# Nanobody mutations against ribosome-binding factor A

The target is ribosome-binding factor A from the Terrabacteria group.

Target sequence: MNQVKQKRISSNIQKALCEIILEESRDSILKAITITACEVTNDLSFCKVYFTSLEQDDHKNLEKELNDSTAKYLRGRLSSKIEIRNTPELIFKYDESIEYGNNIEKILANIHKEEQK

Starting nanobody, numbered sequentially rather than by an antibody scheme: QVQLVESGGGLVQPGGSLRLSCAASGRTSSIFSINWVRQPPGKGLEWVSGITSFGKLKTYADSVEGRFTIIRDNDKKMVYLQMTSLKTEDTAVYYCAKGAYFESGPPKDYEGQGTQVTVSS

The two are predicted to dock like this:
Amino acid sequence: MNQVKQKRISSNIQKALCEIILEESRDSILKAITITACEVTNDLSFCKVYFTSLEQDDHKNLEKELNDSTAKYLRGRLSSKIEIRNTPELIFKYDESIEYGNNIEKILANIHKEEQK
Amino acid sequence: QVQLVESGGGLVQPGGSLRLSCAASGRTSSIFSINWVRQPPGKGLEWVSGITSFGKLKTYADSVEGRFTIIRDNDKKMVYLQMTSLKTEDTAVYYCAKGAYFESGPPKDYEGQGTQVTVSS
């Protein structure tokens, strides 16, 4: 599969997953994450799903939780939402690139508190 | 390897209070999200409340919001459901489950035995 087609499939998977997550309005795990990117393999066997989290301190544990049972459920929902010949297995991975921005916001918030004191 | 054990159920009067406990056992240091569900007599499972692994997000069913509070103590590996202003409609077997609750998903089998709450005058 060429790179243009691979990127298009990855984008479609990301859009579908975001819609599925929005539909799960009560689930505490799914409400805690935001999908930032998807990368599907050439043979459609796997899709790496990058995410950020409201619970940054627990992102390793959340990543494990998502991959334990949540990924299988979401793959099932995904297979009914998109038309590709093989629905990939989902592998969730914390998006380390977002952590830099959140740390800066934490640092600025602490500076603001100190200035008010 | 993680086993969840529900406890704290019993018979209470309408308007009463009860606290359910969900204890994690086994050799795990993992902290995970927890959901409470209930099964009223002769009915299917109904989602009640959920809490993320560090408790930053807590969610409640409309029928219990304002009356039930979900609380966790990660040092003790405990999750509690504090129930107040109990109604006869709250009568059910209550289960706790690790992981996500999927509103649109198929029914799940819960592994614990649950704890019976009966609200009756």

Every structure and effect on binding described here comes from computation, not from measurement.

## Ile51→Met + Tyr101→His + Ser104→Thr

Binder Ile51 grazes target Ser28, while Tyr101 and Ser104 make backbone hydrogen bonds to target Asp27 and Glu24. What do methionine, histidine and threonine change?

Result: Predicted affinity is about the same, and the starting design remains the template. The candidate's pose is uncertain, but backbone bonds may tolerate such side-chain swaps.

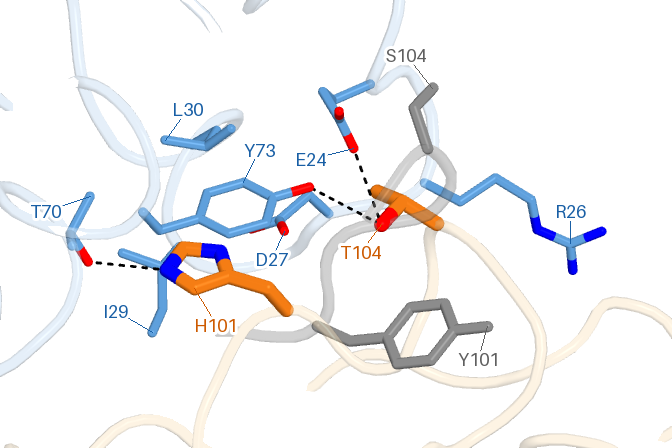
Tyr101→His + Ser104→Thr near target Asp27 and Glu24, with old side chains gray, new ones orange and target residues blue. These views use one predicted model apiece and draw its polar contacts as dashes; the discussion ignores those that don't recur across predictions.

## Glu103→Tyr

Binder Glu103 lies against target Arg26, forming a salt bridge, and its backbone bonds to target Glu24. How does tyrosine compare?

Result: The mutation is expected to reduce affinity and is dropped. No reliable pose emerges, though losing the charge that pairs with Arg26 is a plausible cause.

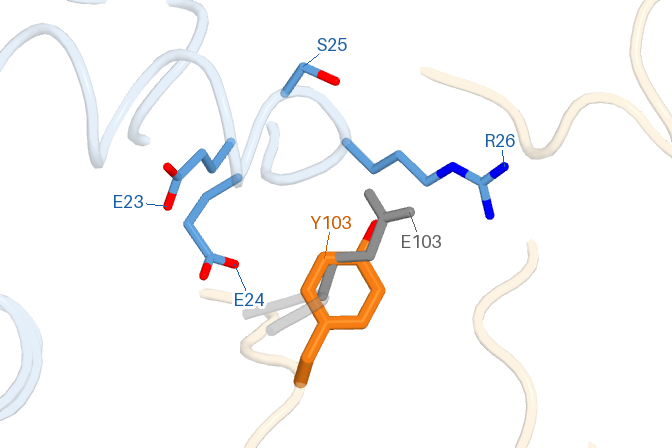
Glu103→Tyr beside target Glu24 and Arg26.

## Thr59→Trp

Binder Thr59 only brushes target Arg26, Ser28 and Lys31. What happens with the much larger tryptophan?

Result: The modelled interface deteriorates, so threonine stays. The ring cannot be placed with confidence; it may be too bulky here.

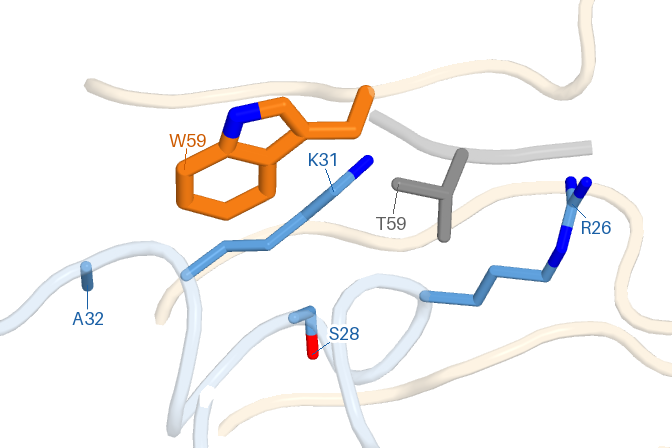
Thr59→Trp near target Arg26, Ser28 and Lys31.

## Ser33→Asp + Asn35→Asp + Leu57→Asp

Binder Ser33 touches target Ile29 and hydrogen-bonds to Glu65. Binder Asn35 skims target Asp27, and Leu57 rests on target Ser28 and Lys31. What if all three become aspartate?

Result: This candidate is expected to be a weaker binder and is set aside. Its geometry is unclear, but the target's Asp27 and Glu65 could repel the added negative charges.

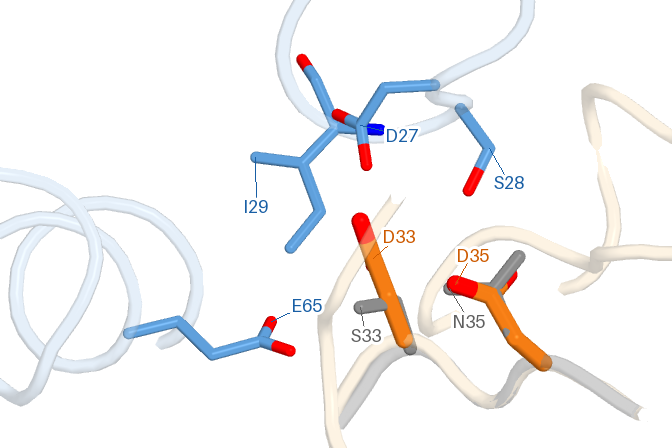
Ser33→Asp + Asn35→Asp, laid onto the template's pose, near target Asp27, Ile29 and Glu65.

## Ser33→Leu + Phe54→Gly + Ser104→His

Binder Ser33 meets target Ile29 and Glu65, while Phe54 contacts target Glu55, Asp57 and Asp58. The binder's Ser104 backbone bonds to target Glu24. How do leucine, glycine and histidine fare?

Result: The modelled interface improves, and this becomes the template. His104 keeps the backbone bond, packs against target Glu23 and Glu24, and adds a hydrogen bond to Glu24. Leu33 trades a side-chain bond to Glu65 for packing, and Gly54 makes little contact. Elsewhere, binder Thr52 switches its hydrogen bond from target Glu55 to Asp58, and binder Tyr60 gains a backbone bond to target Lys31. Histidine may contribute, but no mutation is isolated.

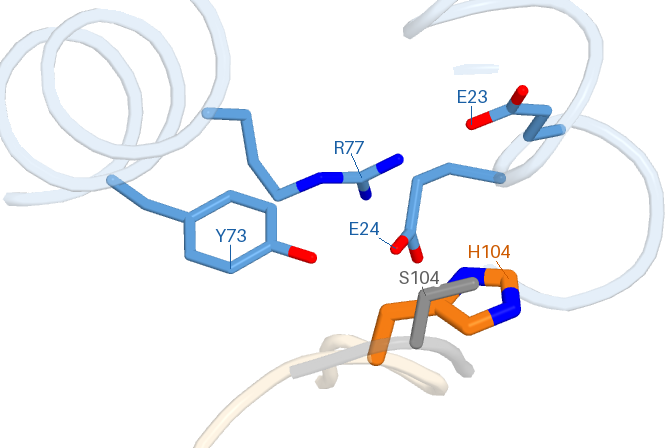
Ser104→His among target Glu23, Glu24, Tyr73 and Arg77.

## Tyr101→His + His104→Tyr

Binder Tyr101 now only grazes target Asp27 and Ser28, whereas His104 engages target Glu23 and Glu24. What follows from exchanging their side chains?

Result: The exchange is expected to reduce affinity sharply and is discarded. There is no dependable pose. Tyr101→His appears earlier in a neutral combination, which casts suspicion on Tyr104 without settling the matter.

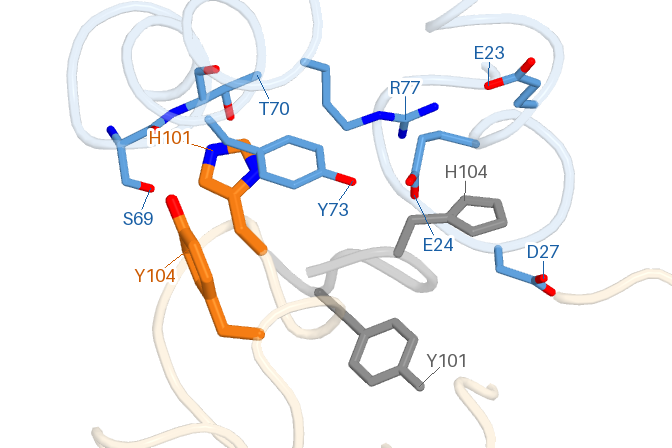
Tyr101→His + His104→Tyr, overlaid on the template's pose, near target Glu23, Glu24 and Asp27.

## His104→Asp

Can aspartate stand in for binder His104, which packs against target Glu23 and Glu24 and hydrogen-bonds to the latter?

Result: The candidate is far inferior by the score, so histidine stays. Although its placement is uncertain, repulsion from the two glutamates is a likely reason.

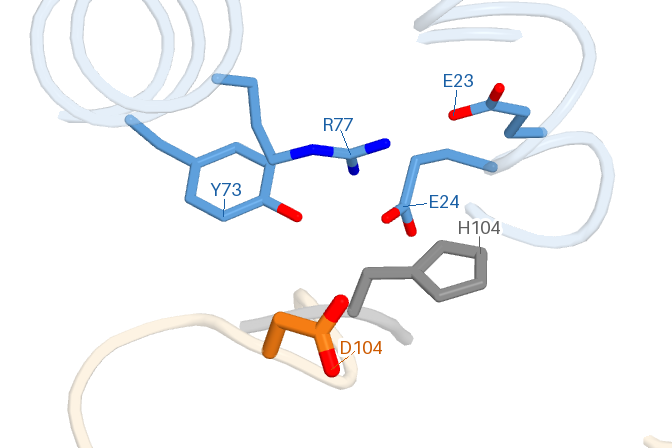
His104→Asp beside target Glu23 and Glu24.

## Gly55→Asn + His104→Lys

Binder Gly55 scarcely reaches target Asp58, and His104 sits against target Glu23 and Glu24. What do asparagine and lysine bring?

Result: Expected affinity is essentially unchanged, and the template stands. Asn55 finds no lasting partner. Lys104 packs against target Glu24 but approaches the positive Arg77, so attraction and repulsion may offset each other. Binder Phe32 gains packing with target Asn61 and Leu62, while binder Leu33 loses its hold on target Glu65.

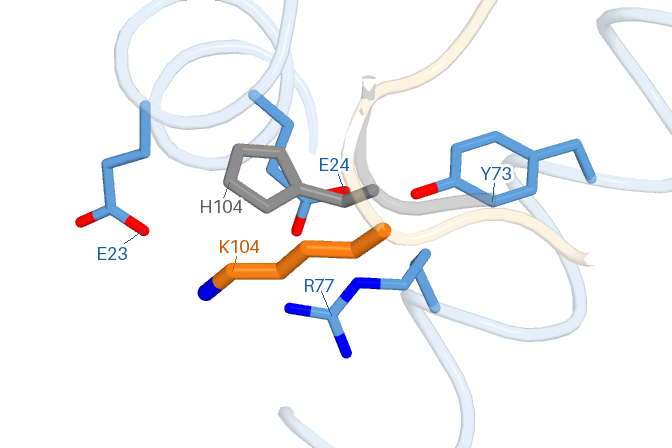
His104→Lys near target Glu24 and Arg77.

## Phe32→Glu + Gly54→Gln

Binder Phe32 lightly touches target Glu65, as Gly54 does target Asp58 and Asn61. Do glutamate and glutamine suit these edges?

Result: A weaker binder is expected, and neither mutation is kept. With no trustworthy pose, repulsion between the new glutamate and target Glu65 is only a possibility.

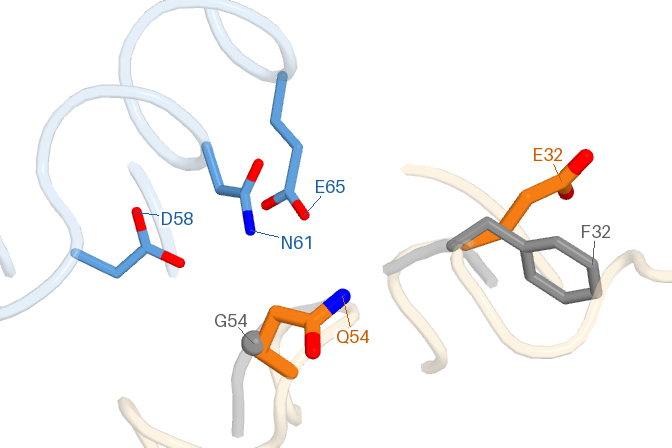
Phe32→Glu + Gly54→Gln near target Asp58, Asn61 and Glu65.

## Tyr101→His + Phe102→Arg + Gly105→Asp

Binder Phe102 rests on the target's helical Thr70 and Tyr73. Binder Tyr101 brushes target Asp27 and Ser28, and Gly105 skims target Tyr73. What do histidine at 101, arginine at 102 and aspartate at 105 do?

Result: They are expected to reduce affinity and are dropped. The arrangement is unresolved, but charged groups may be poor substitutes for aromatic packing against Tyr73.

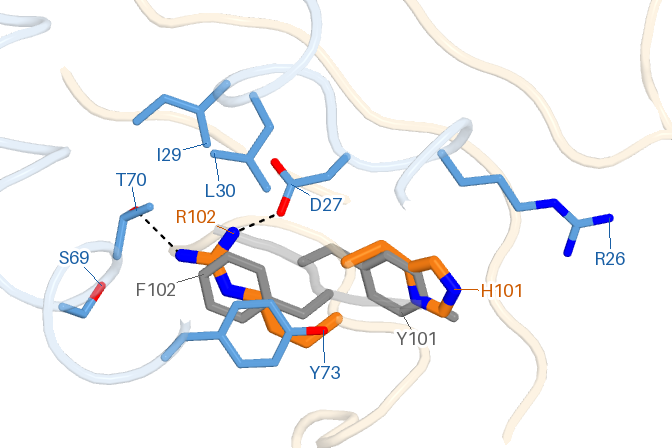
Tyr101→His + Phe102→Arg near target Asp27, Thr70 and Tyr73.

## Ser53→Leu + Tyr101→Asn + Phe102→Leu

Binder Ser53 hydrogen-bonds to target Asn61, Tyr101 grazes target Asp27 and Ser28, and Phe102 meets target Thr70 and Tyr73. How do leucine, asparagine and leucine compare?

Result: The modelled interface deteriorates greatly, and the template is retained. The new contacts are uncertain; losing the serine hydroxyl or either aromatic ring could contribute.

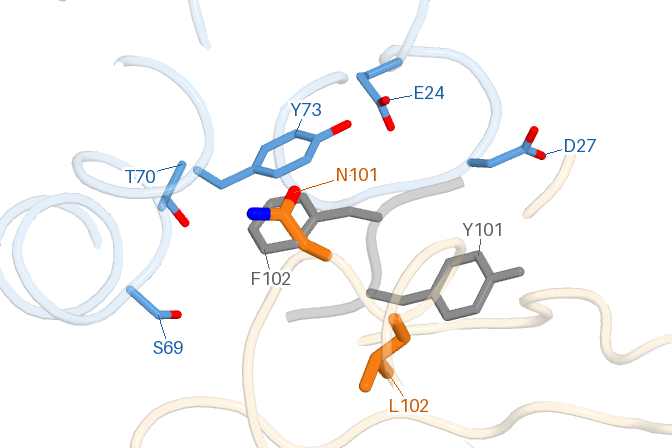
Tyr101→Asn + Phe102→Leu, laid onto the template's pose, near target Asp27, Thr70 and Tyr73.

## Tyr101→Arg + Glu103→Gln + His104→Ile

Binder Tyr101 and Glu103 lie near target Asp27, and Glu103 and His104 both bond to target Glu24. What comes of arginine, glutamine and isoleucine here?

Result: This candidate is inferior by the score and goes no further. Its pose is unsettled. Losing histidine's polar ring may outweigh any relief of repulsion between binder Glu103 and target Asp27.

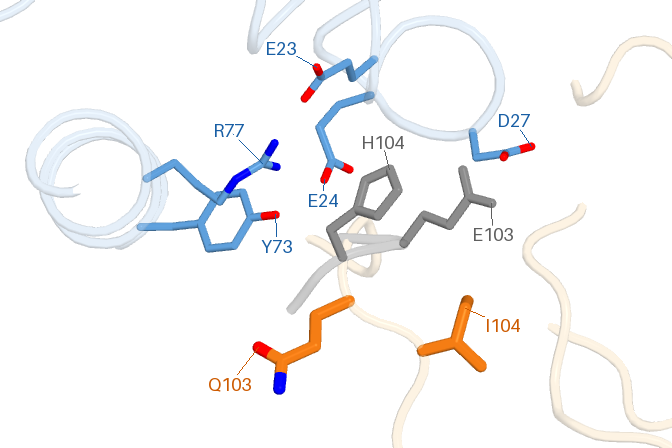
Glu103→Gln + His104→Ile, overlaid on the template's pose, near target Glu23, Glu24 and Asp27.

## Leu57→Val

Binder Leu57 now lies against target Ala32 and Glu55. What does the shorter valine do?

Result: It is expected to enhance affinity and joins the template. Val57 packs against target Ser28 and Ala32. Binder Thr52 regains its contact with Ser28 and bonds to Glu55 instead of Asp58. Binder Gly54 gains a backbone bond to Glu55, although Tyr60 loses its bond to target Lys31. The smaller side chain may let this binder loop settle more snugly.

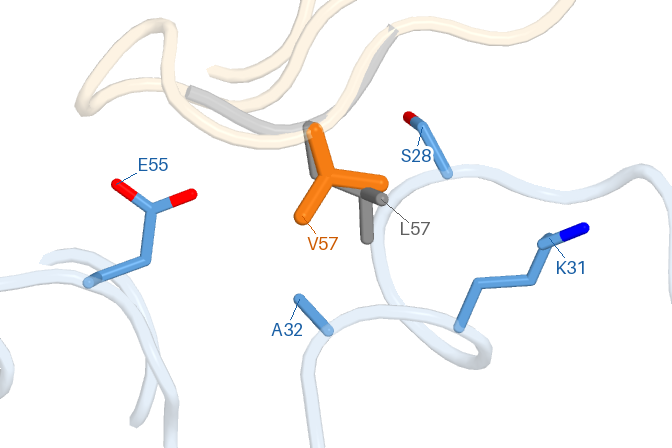
Leu57→Val near target Ser28, Ala32 and Glu55, with the old binder laid onto the new pose.

## Ile31→Tyr + Leu33→Ser

Binder Ile31 skims target Asn61 and Glu65, while Leu33 touches target Ile29 and makes a backbone bond to Glu65. What happens with tyrosine and serine?

Result: The candidate is expected to be a much stronger binder and becomes the template. Ser33 keeps both contacts and adds a side-chain hydrogen bond to Glu65, whereas Tyr31 only brushes Asn61. The restored serine hydroxyl is a plausible explanation, though the mutations are not tested separately.

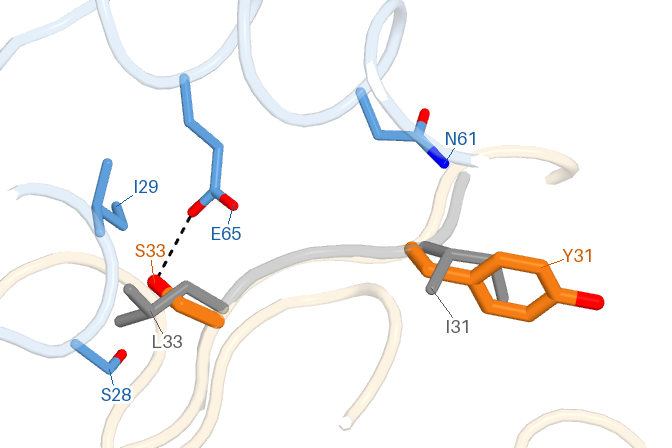
Ile31→Tyr + Leu33→Ser near target Ile29, Asn61 and Glu65.

## Ile51→Glu + Thr52→Lys

Binder Ile51 grazes target Ser28, and Thr52 packs and hydrogen-bonds with target Ser28 and Glu55. How do glutamate and lysine fare?

Result: The pair is expected to reduce affinity greatly and is discarded. Lys52 forms a salt bridge with Glu55 and reaches target Ala32 and Leu62, while Glu51 stays peripheral. Binder Gly54 loses its bond to Glu55, and Val57 its contact with target Leu54. These mixed changes do not readily explain so large a drop.

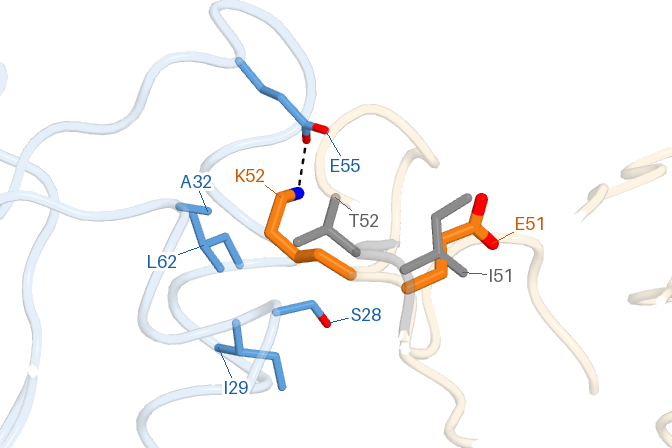
Ile51→Glu + Thr52→Lys near target Ser28, Ala32, Glu55 and Leu62.

## Phe32→Val + Ser33→Phe + Ser53→Ile

Binder Phe32 brushes target Glu65, while Ser33 and Ser53 hydrogen-bond to target Glu65 and Asp58, respectively. What is the effect of valine, phenylalanine and isoleucine?

Result: The modelled interface deteriorates markedly, so the template stays. Val32 has no stable contact, Phe33 packs against target Ile29, Leu62 and Glu65, and Ile53 against target Asp58 and Asn61. Both serines' hydrogen bonds disappear, as does binder Thr52's backbone bond to target Ser28. Nonpolar bulk seems a poor trade beside these carboxylates.

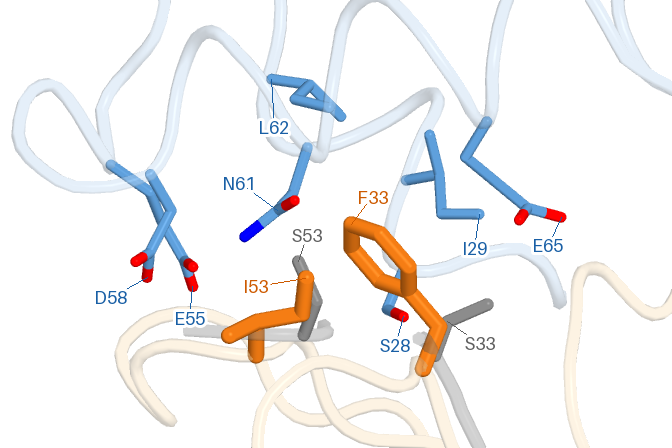
Ser33→Phe + Ser53→Ile near target Ile29, Asp58 and Glu65.

## The resulting design

The best design carries Ile31→Tyr + Phe54→Gly + Leu57→Val + Ser104→His. It is expected to be a much stronger binder than the start, and its interface is predicted with moderate confidence.

Final sequence: QVQLVESGGGLVQPGGSLRLSCAASGRTSSYFSINWVRQPPGKGLEWVSGITSGGKVKTYADSVEGRFTIIRDNDKKMVYLQMTSLKTEDTAVYYCAKGAYFEHGPPKDYEGQGTQVTVSS

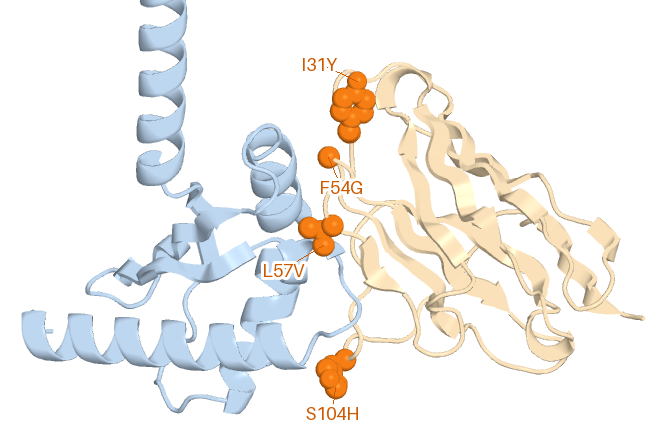
The whole final complex, with the target pale blue, the binder pale orange and side chains that differ from the start as orange spheres.

## What does this target want from a binder?

The predictions favor small hydroxyl side chains facing the target's acids: binder Ser33, Thr52 and Ser53 bond to target Glu65, Glu55 and Asp58, respectively. They also favor a compact valine at binder position 57, against target Ser28, Lys31, Ala32 and Leu54, and threonine over tryptophan at 59.

In the binder's long loop, the models support an aromatic Phe102 against target Leu30, Thr70 and Tyr73, Glu103 beside target Arg26, and His104 against target Glu23 and Glu24.

The predictions argue against aspartate at binder position 104 and tyrosine at 103. Less certainly, because these mutations come in groups, they disfavor added acids around 32 to 35, charges at 51 and 52, and bulky nonpolar replacements for the serines at 33 and 53.